The target is a polymorphic toxin type 47 domain-containing protein from Acinetobacter, possibly just one domain of it: MSAITGVKAKQISGNASKNEITQNGYSFKKGIDLDLRGKNYSNKDALNIAFEKTGVPKNEFTVTKWAVDQNGKSFPAEYRVLSGSNRGAEVSVDLGHTSNGTPGAPHVGWQTPGKKNTVGHIFLDNVNVNRSKSKD

The starting binder is a nanobody (VHH) of 113 residues: QVQLVESGGGLVQPGRSLRLSCAASGYNLDSAFVAWYRQAPGKQRELVASITMEGSTKYADSVKGRFTISRDNGKNTVYLQMNSLKPEDTAVYYCNVVSRDYWGQGTQVTVSS

Computed backbone of the complex, before any changes:
Amino acid sequence: MSAITGVKAKQISGNASKNEITQNGYSFKKGIDLDLRGKNYSNKDALNIAFEKTGVPKNEFTVTKWAVDQNGKSFPAEYRVLSGSNRGAEVSVDLGHTSNGTPGAPHVGWQTPGKKNTVGHIFLDNVNVNRSKSKD
Amino acid sequence: QVQLVESGGGLVQPGRSLRLSCAASGYNLDSAFVAWYRQAPGKQRELVASITMEGSTKYADSVKGRFTISRDNGKNTVYLQMNSLKPEDTAVYYCNVVSRDYWGQGTQVTVSS
Repeated sequence: MSAITGVKAKQISGNASKNEITQNGYSFKKGIDLDLRGKNYSNKDALNIAFEKTGVPKNEFTVTKWAVDQNGKSFPAEYRVLSGSNRGAEVSVDLGHTSNGTPGAPHVGWQTPGKKNTVGHIFLDNVNVNRSKSKD
Repeated sequence: QVQLVESGGGLVQPGRSLRLSCAASGYNLDSAFVAWYRQAPGKQRELVASITMEGSTKYADSVKGRFTISRDNGKNTVYLQMNSLKPEDTAVYYCNVVSRDYWGQGTQVTVSS
């Protein structure tokens, strides 16, 4: 049993609390963000939704970052559209951030193309890879 | 304006079948990520079944092998076929478009002898 620092995973729906999302001053963006915590959706489900939210066909994206999971297996952690009219669209997998004004809970992030883009987050109970080290 | 309308609920005896429908207006369910949820009295709403934009399906353990989610894009409708119904399936059943968080009003299913 690997109960070293992990208490038993306790996950009754109560983690729907917004505290982890807002602990760094981030405000949940109603109508843009999506909270899937406690609903048993997978990372793959959230990625598919994120691509839809960008409004950009999935096949225009290029994987731009890879990350490894806890077992050392590599997965895409960032997708971007690198050229064309949809340049700058992005989908990413993040464990959560510690910077002021950023969400602290695990999520798949998405952003529409262009300089006046929309940025949104799909919150999950966990993500298997992390694009960044901002979860500190 | 988007509406999701669930239908097909009712009172049935254990072991019988029902088919629920979720018909949409103002929104195209073609390749939508759609889920069925249920809520029994005094309990939290729980995910029952889902169908992804690409057609992959997923089920709660309690309904696997008995319930089937399907889509008819020609009718802009998602179905939940519920076979071998049990008293513990008694609940209000809701249709949800996951990406947009649209919900219907629900349809009551009661399984009682």

The site combines helical target residues (K44, D45, N48, I49, F51, E52, K53 and K58) with loop residues (L34, L36 and K39 to S42). At the start, binder F33 and V98 rest on target Y41 and I49, while the binder's framework residues Y37 and L47 also meet Y41. Numbering is sequential along each chain, not by an antibody scheme, and each chain has its own K58.

All structures and binding effects described here are computed, and none is measured. Each trial changes the parent sequence, meaning the best design so far, and is compared with it.

What does M53Q do in the binder's CDR2?

Result: The substitution is predicted to be beneficial and enters the parent sequence. Methionine lies against target N48, I49 and E52. Glutamine still touches N48, and its amide hydrogen-bonds to the N48 backbone and to E52, which probably suits this polar stretch of helix. Elsewhere, binder F33 gains a backbone hydrogen bond with E52, V98 reaches target L36, and S99 settles against E52.

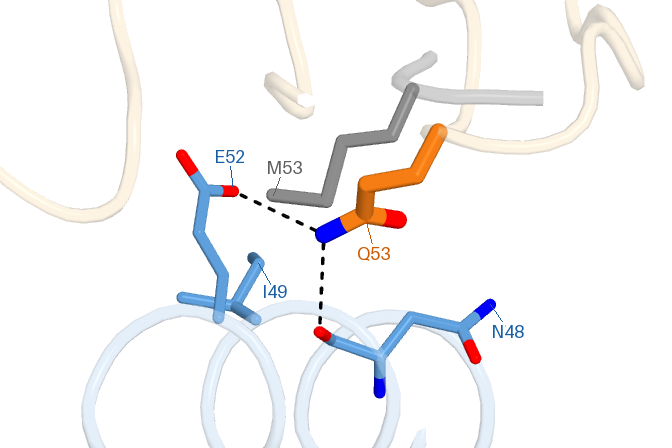
M53Q near target N48, I49 and E52, with the old side chain in gray, the new one in orange and target residues in blue. Dashes in these pictures mark polar contacts in a single prediction; only those that persist from model to model count as bonds in the text.

How does K58R, also in CDR2, compare?

Result: It is predicted to be neutral, so the parent sequence stands. The binder's lysine forms a salt bridge with target D45. Arginine preserves it, leans on D45 and adds a hydrogen bond to the backbone of target N40, with no evident gain.

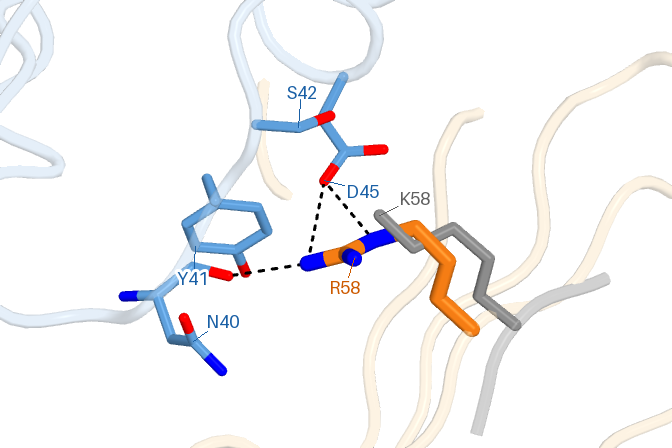
K58R with target N40, Y41, S42 and D45.

What happens with A35P in CDR1?

Result: The calculation strongly disfavors it, and it is dropped. Both alanine and proline only graze target Y41. Binder T52 gains contact with target N48, but L47 loses Y41, Q53 loses its hydrogen bond to E52, and R100 moves away from target K53. Proline restricts the backbone and lacks an amide hydrogen, so it may distort the strand supporting nearby interface residues.

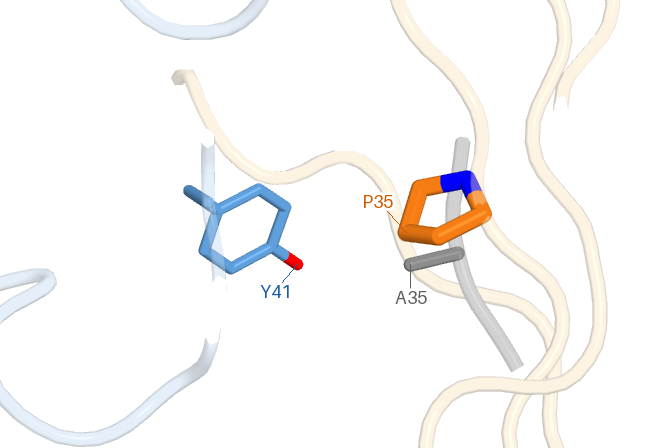
A35P beside target Y41.

What is the effect of E54Y in CDR2?

Result: The variant is predicted to bind more tightly and becomes the parent sequence. Glutamate makes only marginal contact with target K58, whereas tyrosine lies against both that lysine and target N48. The broad ring probably offers more useful surface than the acid did, even though binder Q53 gives up its hydrogen bond to E52.

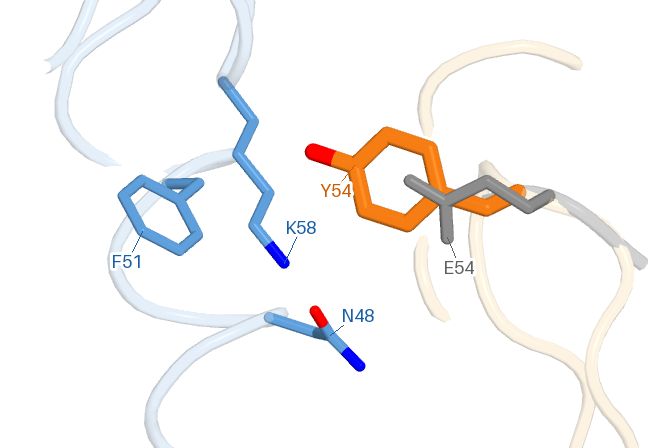
E54Y among target N48, F51 and K58.

How does V98A in CDR3 fare?

Result: This is a much poorer predicted binder, and valine stays. Valine touches target L36, Y41 and I49, a hydrophobic patch spanning loop and helix. Alanine reaches only I49, so removing the branches likely leaves the patch underfilled.

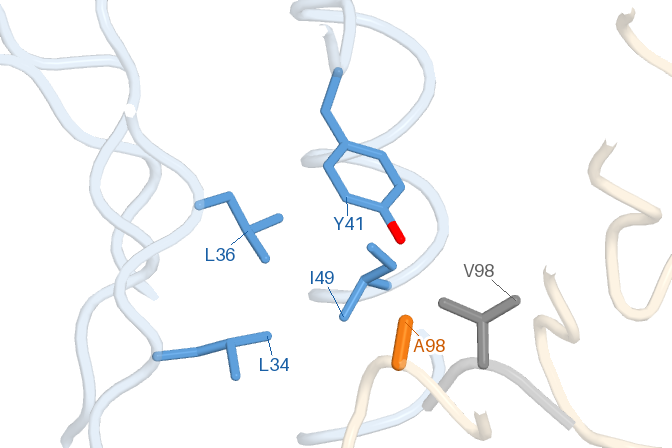
V98A with target L34, L36, Y41 and I49.

What does K58R do in the parent sequence that now carries Y54?

Result: The predicted effect is again neutral, and lysine remains. Here the binder's lysine has a hydrogen bond to target S42 as well as its salt bridge with D45. Arginine keeps the bridge, rests on D45 and exchanges S42 for the N40 backbone, apparently an even trade.

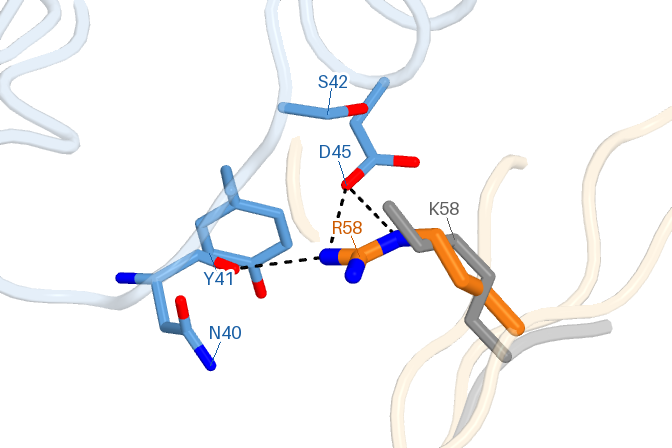
K58R near target N40, Y41, S42 and D45.

What follows from F33H/S99N, in CDR1 and CDR3?

Result: The pair is predicted to be strongly deleterious and is discarded. In the parent sequence, F33 covers target Y41, D45, N48 and I49. S99 nestles against target E52 and K53, hydrogen-bonding to E52 and making a backbone hydrogen bond with K53. The variant cannot be placed reliably on the target, so its contacts are unknown. A more polar ring at 33 or added bulk at 99 could be responsible.

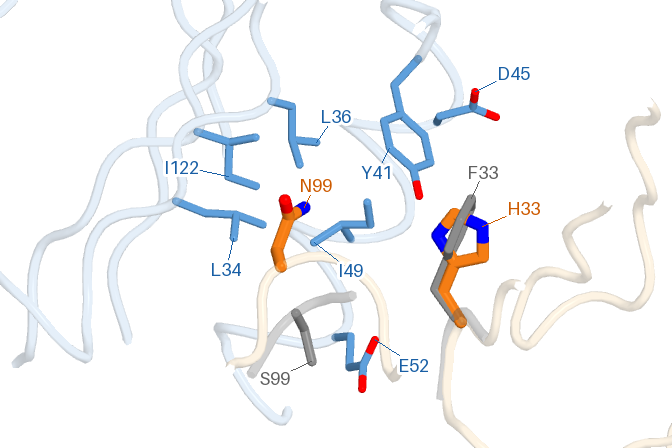
F33H/S99N laid onto the earlier design's pose, with target residues including Y41, D45, I49 and E52.

How does S31H/D101L, also in CDR1 and CDR3, compare?

Result: It is predicted to bind more weakly and is not kept. Histidine, like serine, only brushes target E52. Leucine touches target L34, where aspartate had no consistent target contact. These contacts do not explain the decline, and neither substitution can be singled out.

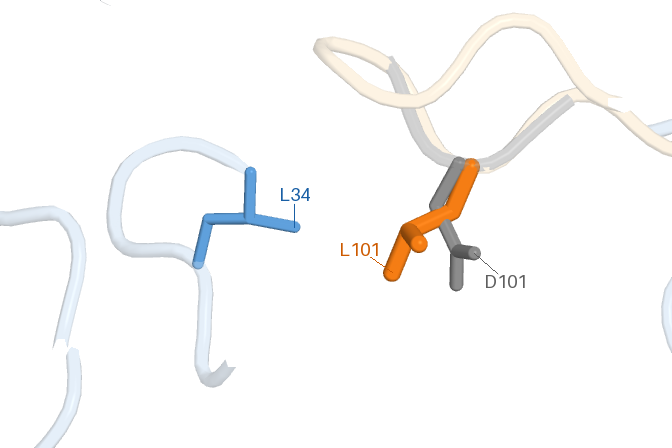
D101L near target L34, with the old binder laid onto the new pose.

What does A32S change in CDR1?

Result: Predicted binding is about the same, and alanine is retained. Serine turns a glancing contact with target E52 into a hydrogen bond. That bond may only repay the cost of taking both polar groups away from water.

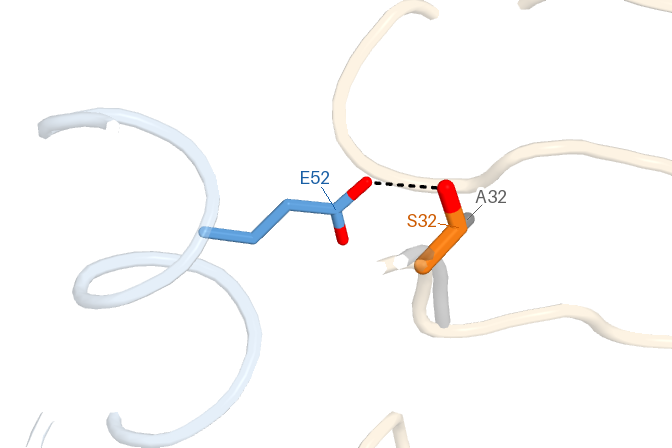
A32S beside target E52.

What is the outcome of Y27A/F33L, both in CDR1?

Result: The variant is predicted to bind far worse and is set aside. Alanine loses the hydrogen bond that binder Y27 makes to target E52. Leucine holds on to target D45 and I49, but loses the contacts of F33 with Y41 and N48 and its backbone hydrogen bond with E52. Binder S99 also stops resting on E52. Either aromatic residue may matter, as the trial does not separate them.

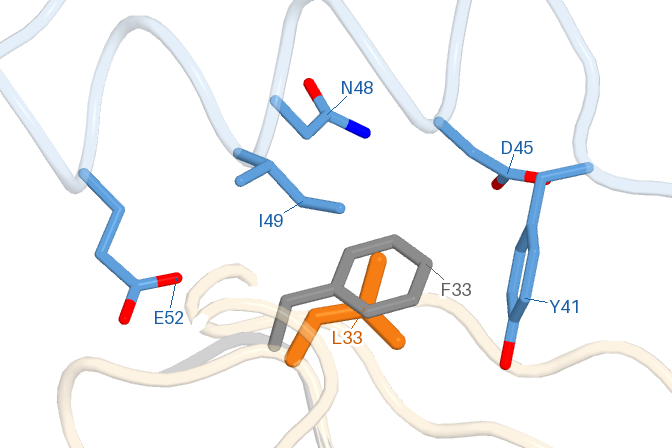
F33L with target Y41, D45, N48, I49 and E52.

What does S99F do in CDR3?

Result: It is strongly disfavored by the calculation and is not carried forward. Serine fits closely against target E52 and K53, while the phenylalanine variant has no dependable modelled position on the target. This substitution comes alone, and it suggests there is too little room for a ring against the helix.

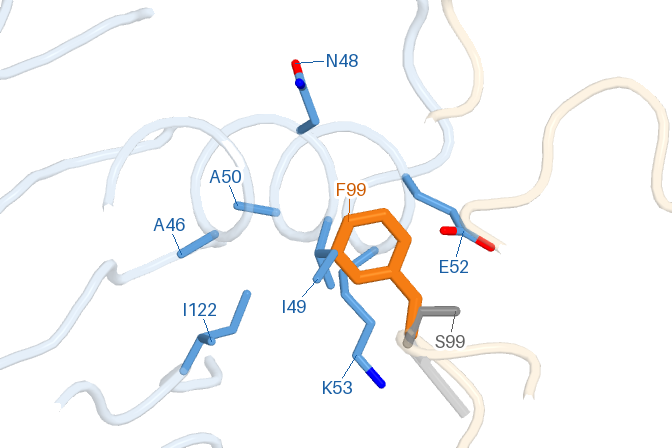
S99F laid onto the earlier design's pose, with target residues including I49, A50, E52 and K53.

How does Q53L in CDR2 fare?

Result: The leucine variant is a poorer predicted binder, so glutamine stays. Leucine touches target N48 and E52 but cannot make glutamine's hydrogen bond to the N48 backbone, and the binder shifts on the target. Together with the earlier methionine, this suggests that nonpolar contact alone serves this position less well.

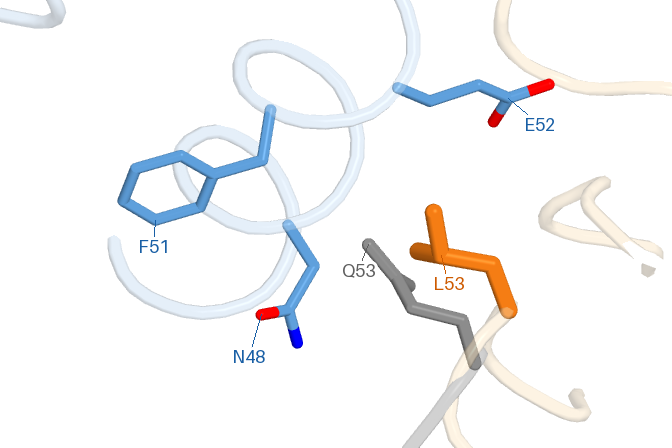
Q53L with target N48, F51 and E52.

What happens with K58N in CDR2?

Result: The calculation finds little difference, and the parent sequence is unchanged. Asparagine loses both the salt bridge with target D45 and the hydrogen bond to S42, with no lasting contact in their place. Since arginine is also predicted to be neutral, these interactions appear to add little overall.

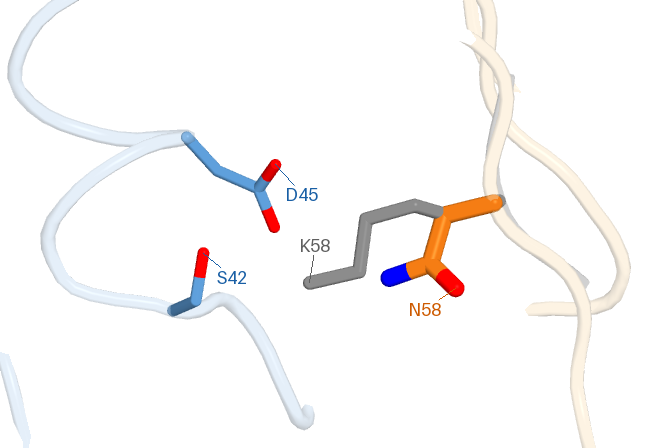
K58N near target S42 and D45.

What is the effect of K58Y/S99L, in CDR2 and CDR3?

Result: Binding is predicted to be much weaker, and the pair is rejected. No trustworthy arrangement emerges to show what replaces the lysine's bonds to target S42 and D45, or the serine's fit against E52 and K53. Crowding by leucine would agree with S99F, but tyrosine is not tested alone and may contribute.

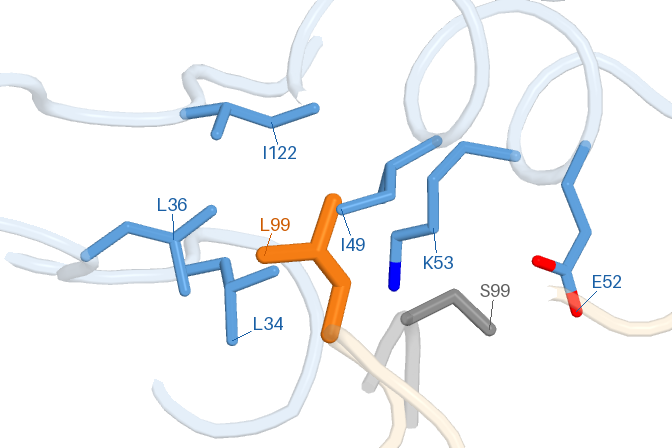
S99L laid onto the earlier design's pose, with target residues including L34, I49, E52 and K53.

How does T52S/S99A, also in CDR2 and CDR3, compare?

Result: The calculation favors this pair, and both substitutions join the parent sequence. Serine at binder position 52 sits against target N48, which threonine only skimmed. Alanine at 99 gives up the hydrogen bond to target E52, yet still rests on E52 and K53 and keeps the backbone hydrogen bond with K53. Smaller side chains may allow a closer fit to the helix, though the gain cannot be assigned to either one.

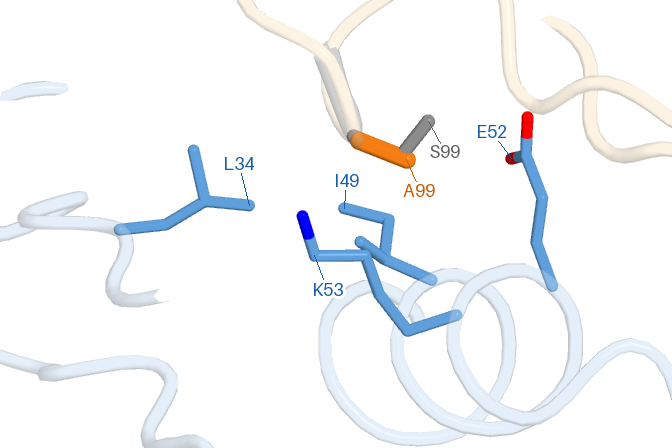
S99A with target L34, I49, E52 and K53.

What follows from Y54G/A99N, in the same two loops?

Result: The combination is predicted to be highly deleterious and is dropped. Glycine loses the tyrosine's contacts with target N48 and K58, including a hydrogen bond to the K58 backbone. Asparagine keeps the backbone hydrogen bond with target K53 but lies on I49 instead of E52 and K53. The binder moves: its R100 gains a salt bridge with E52, while Y27 and F33 lose their hydrogen bonds to E52 and S52 leaves N48. The missing ring and the bulk at 99 are both plausible causes.

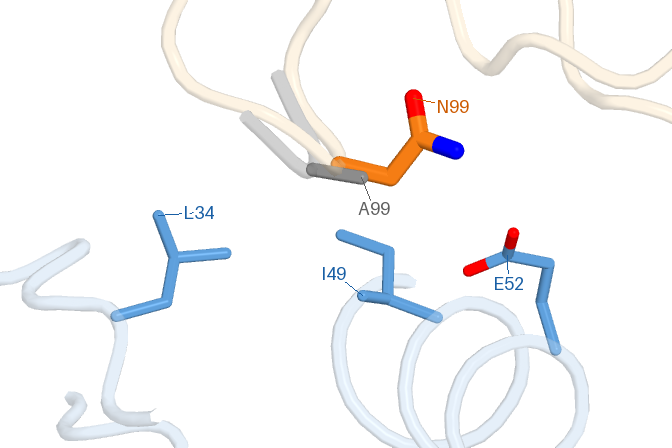
A99N near target L34, I49 and E52, with the old binder laid onto the new pose.

What does R100F do in CDR3?

Result: It is predicted to be neutral, and arginine stays. Arginine puts a positive charge near target K53, whereas phenylalanine simply rests on that lysine. Removing like charges from close quarters might be expected to help, so the repulsion is probably mild or offset by other effects.

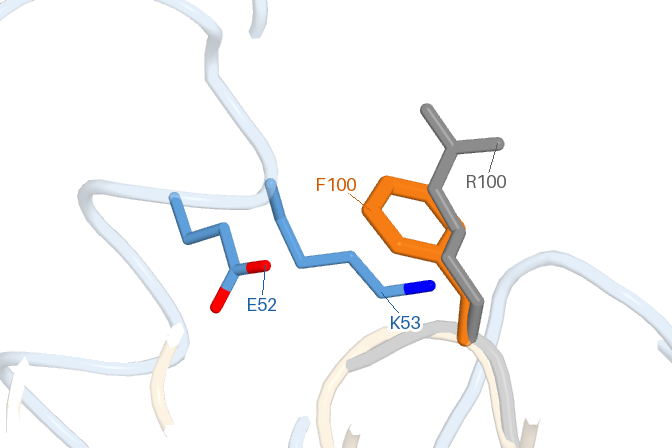
R100F beside target E52 and K53.

What is the outcome of Q53D in CDR2?

Result: The variant is predicted to bind much more weakly and is not kept. Aspartate still touches target N48 and forms a salt bridge with target K58, but loses the hydrogen bond to the N48 backbone. The binder is displaced, with R100 gaining contacts to the E52 backbone and K53, while Y37 leaves target Y41 and S52 leaves N48. A shorter, acidic side chain near target E52 seems a poor replacement for the neutral amide.

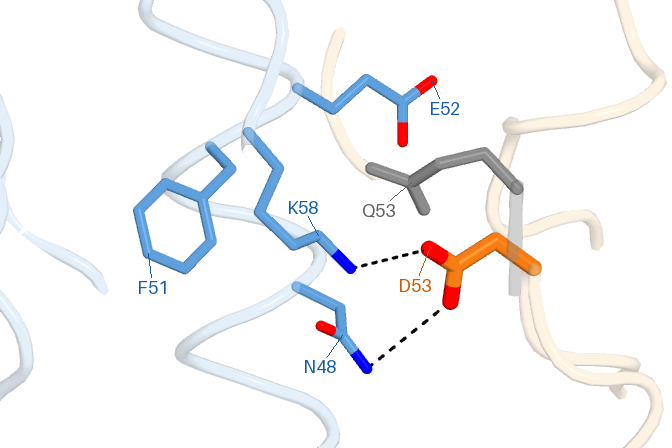
Q53D among target N48, F51, E52 and K58.

The best design overall carries T52S/M53Q/E54Y/S99A. It is predicted to bind far better than the starting nanobody, and its interface is modelled with confidence.

Its sequence is: QVQLVESGGGLVQPGRSLRLSCAASGYNLDSAFVAWYRQAPGKQRELVASISQYGSTKYADSVKGRFTISRDNGKNTVYLQMNSLKPEDTAVYYCNVVARDYWGQGTQVTVSS

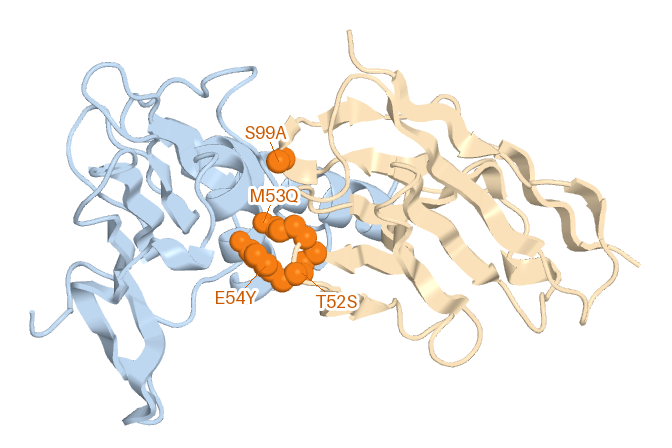
The whole final complex, with the target in pale blue, the binder in pale orange and side chains that differ from the start as orange spheres.

For this target, the predictions favor hydrophobic cover over L36, Y41 and I49. Binder V98 supplies it along with F33, while Y37 and L47 also hold Y41. Along the target helix, they favor glutamine at binder position 53 to hydrogen-bond with the N48 backbone, and tyrosine at 54 to lie across N48 and K58. Small residues at binder 52 and 99 are favored as a pair, with 99 close against target E52 and K53. Binder positions 32, 58 and 100 tolerate the single substitutions tried, with no predicted gain.

The predictions argue against proline at binder 35, shrinking V98, leucine or aspartate at 53, and bulk at 99. They also suggest keeping Y27 and F33, although these are changed only in paired substitutions. An added hydrogen bond or salt bridge does not by itself make a better predicted binder at this site.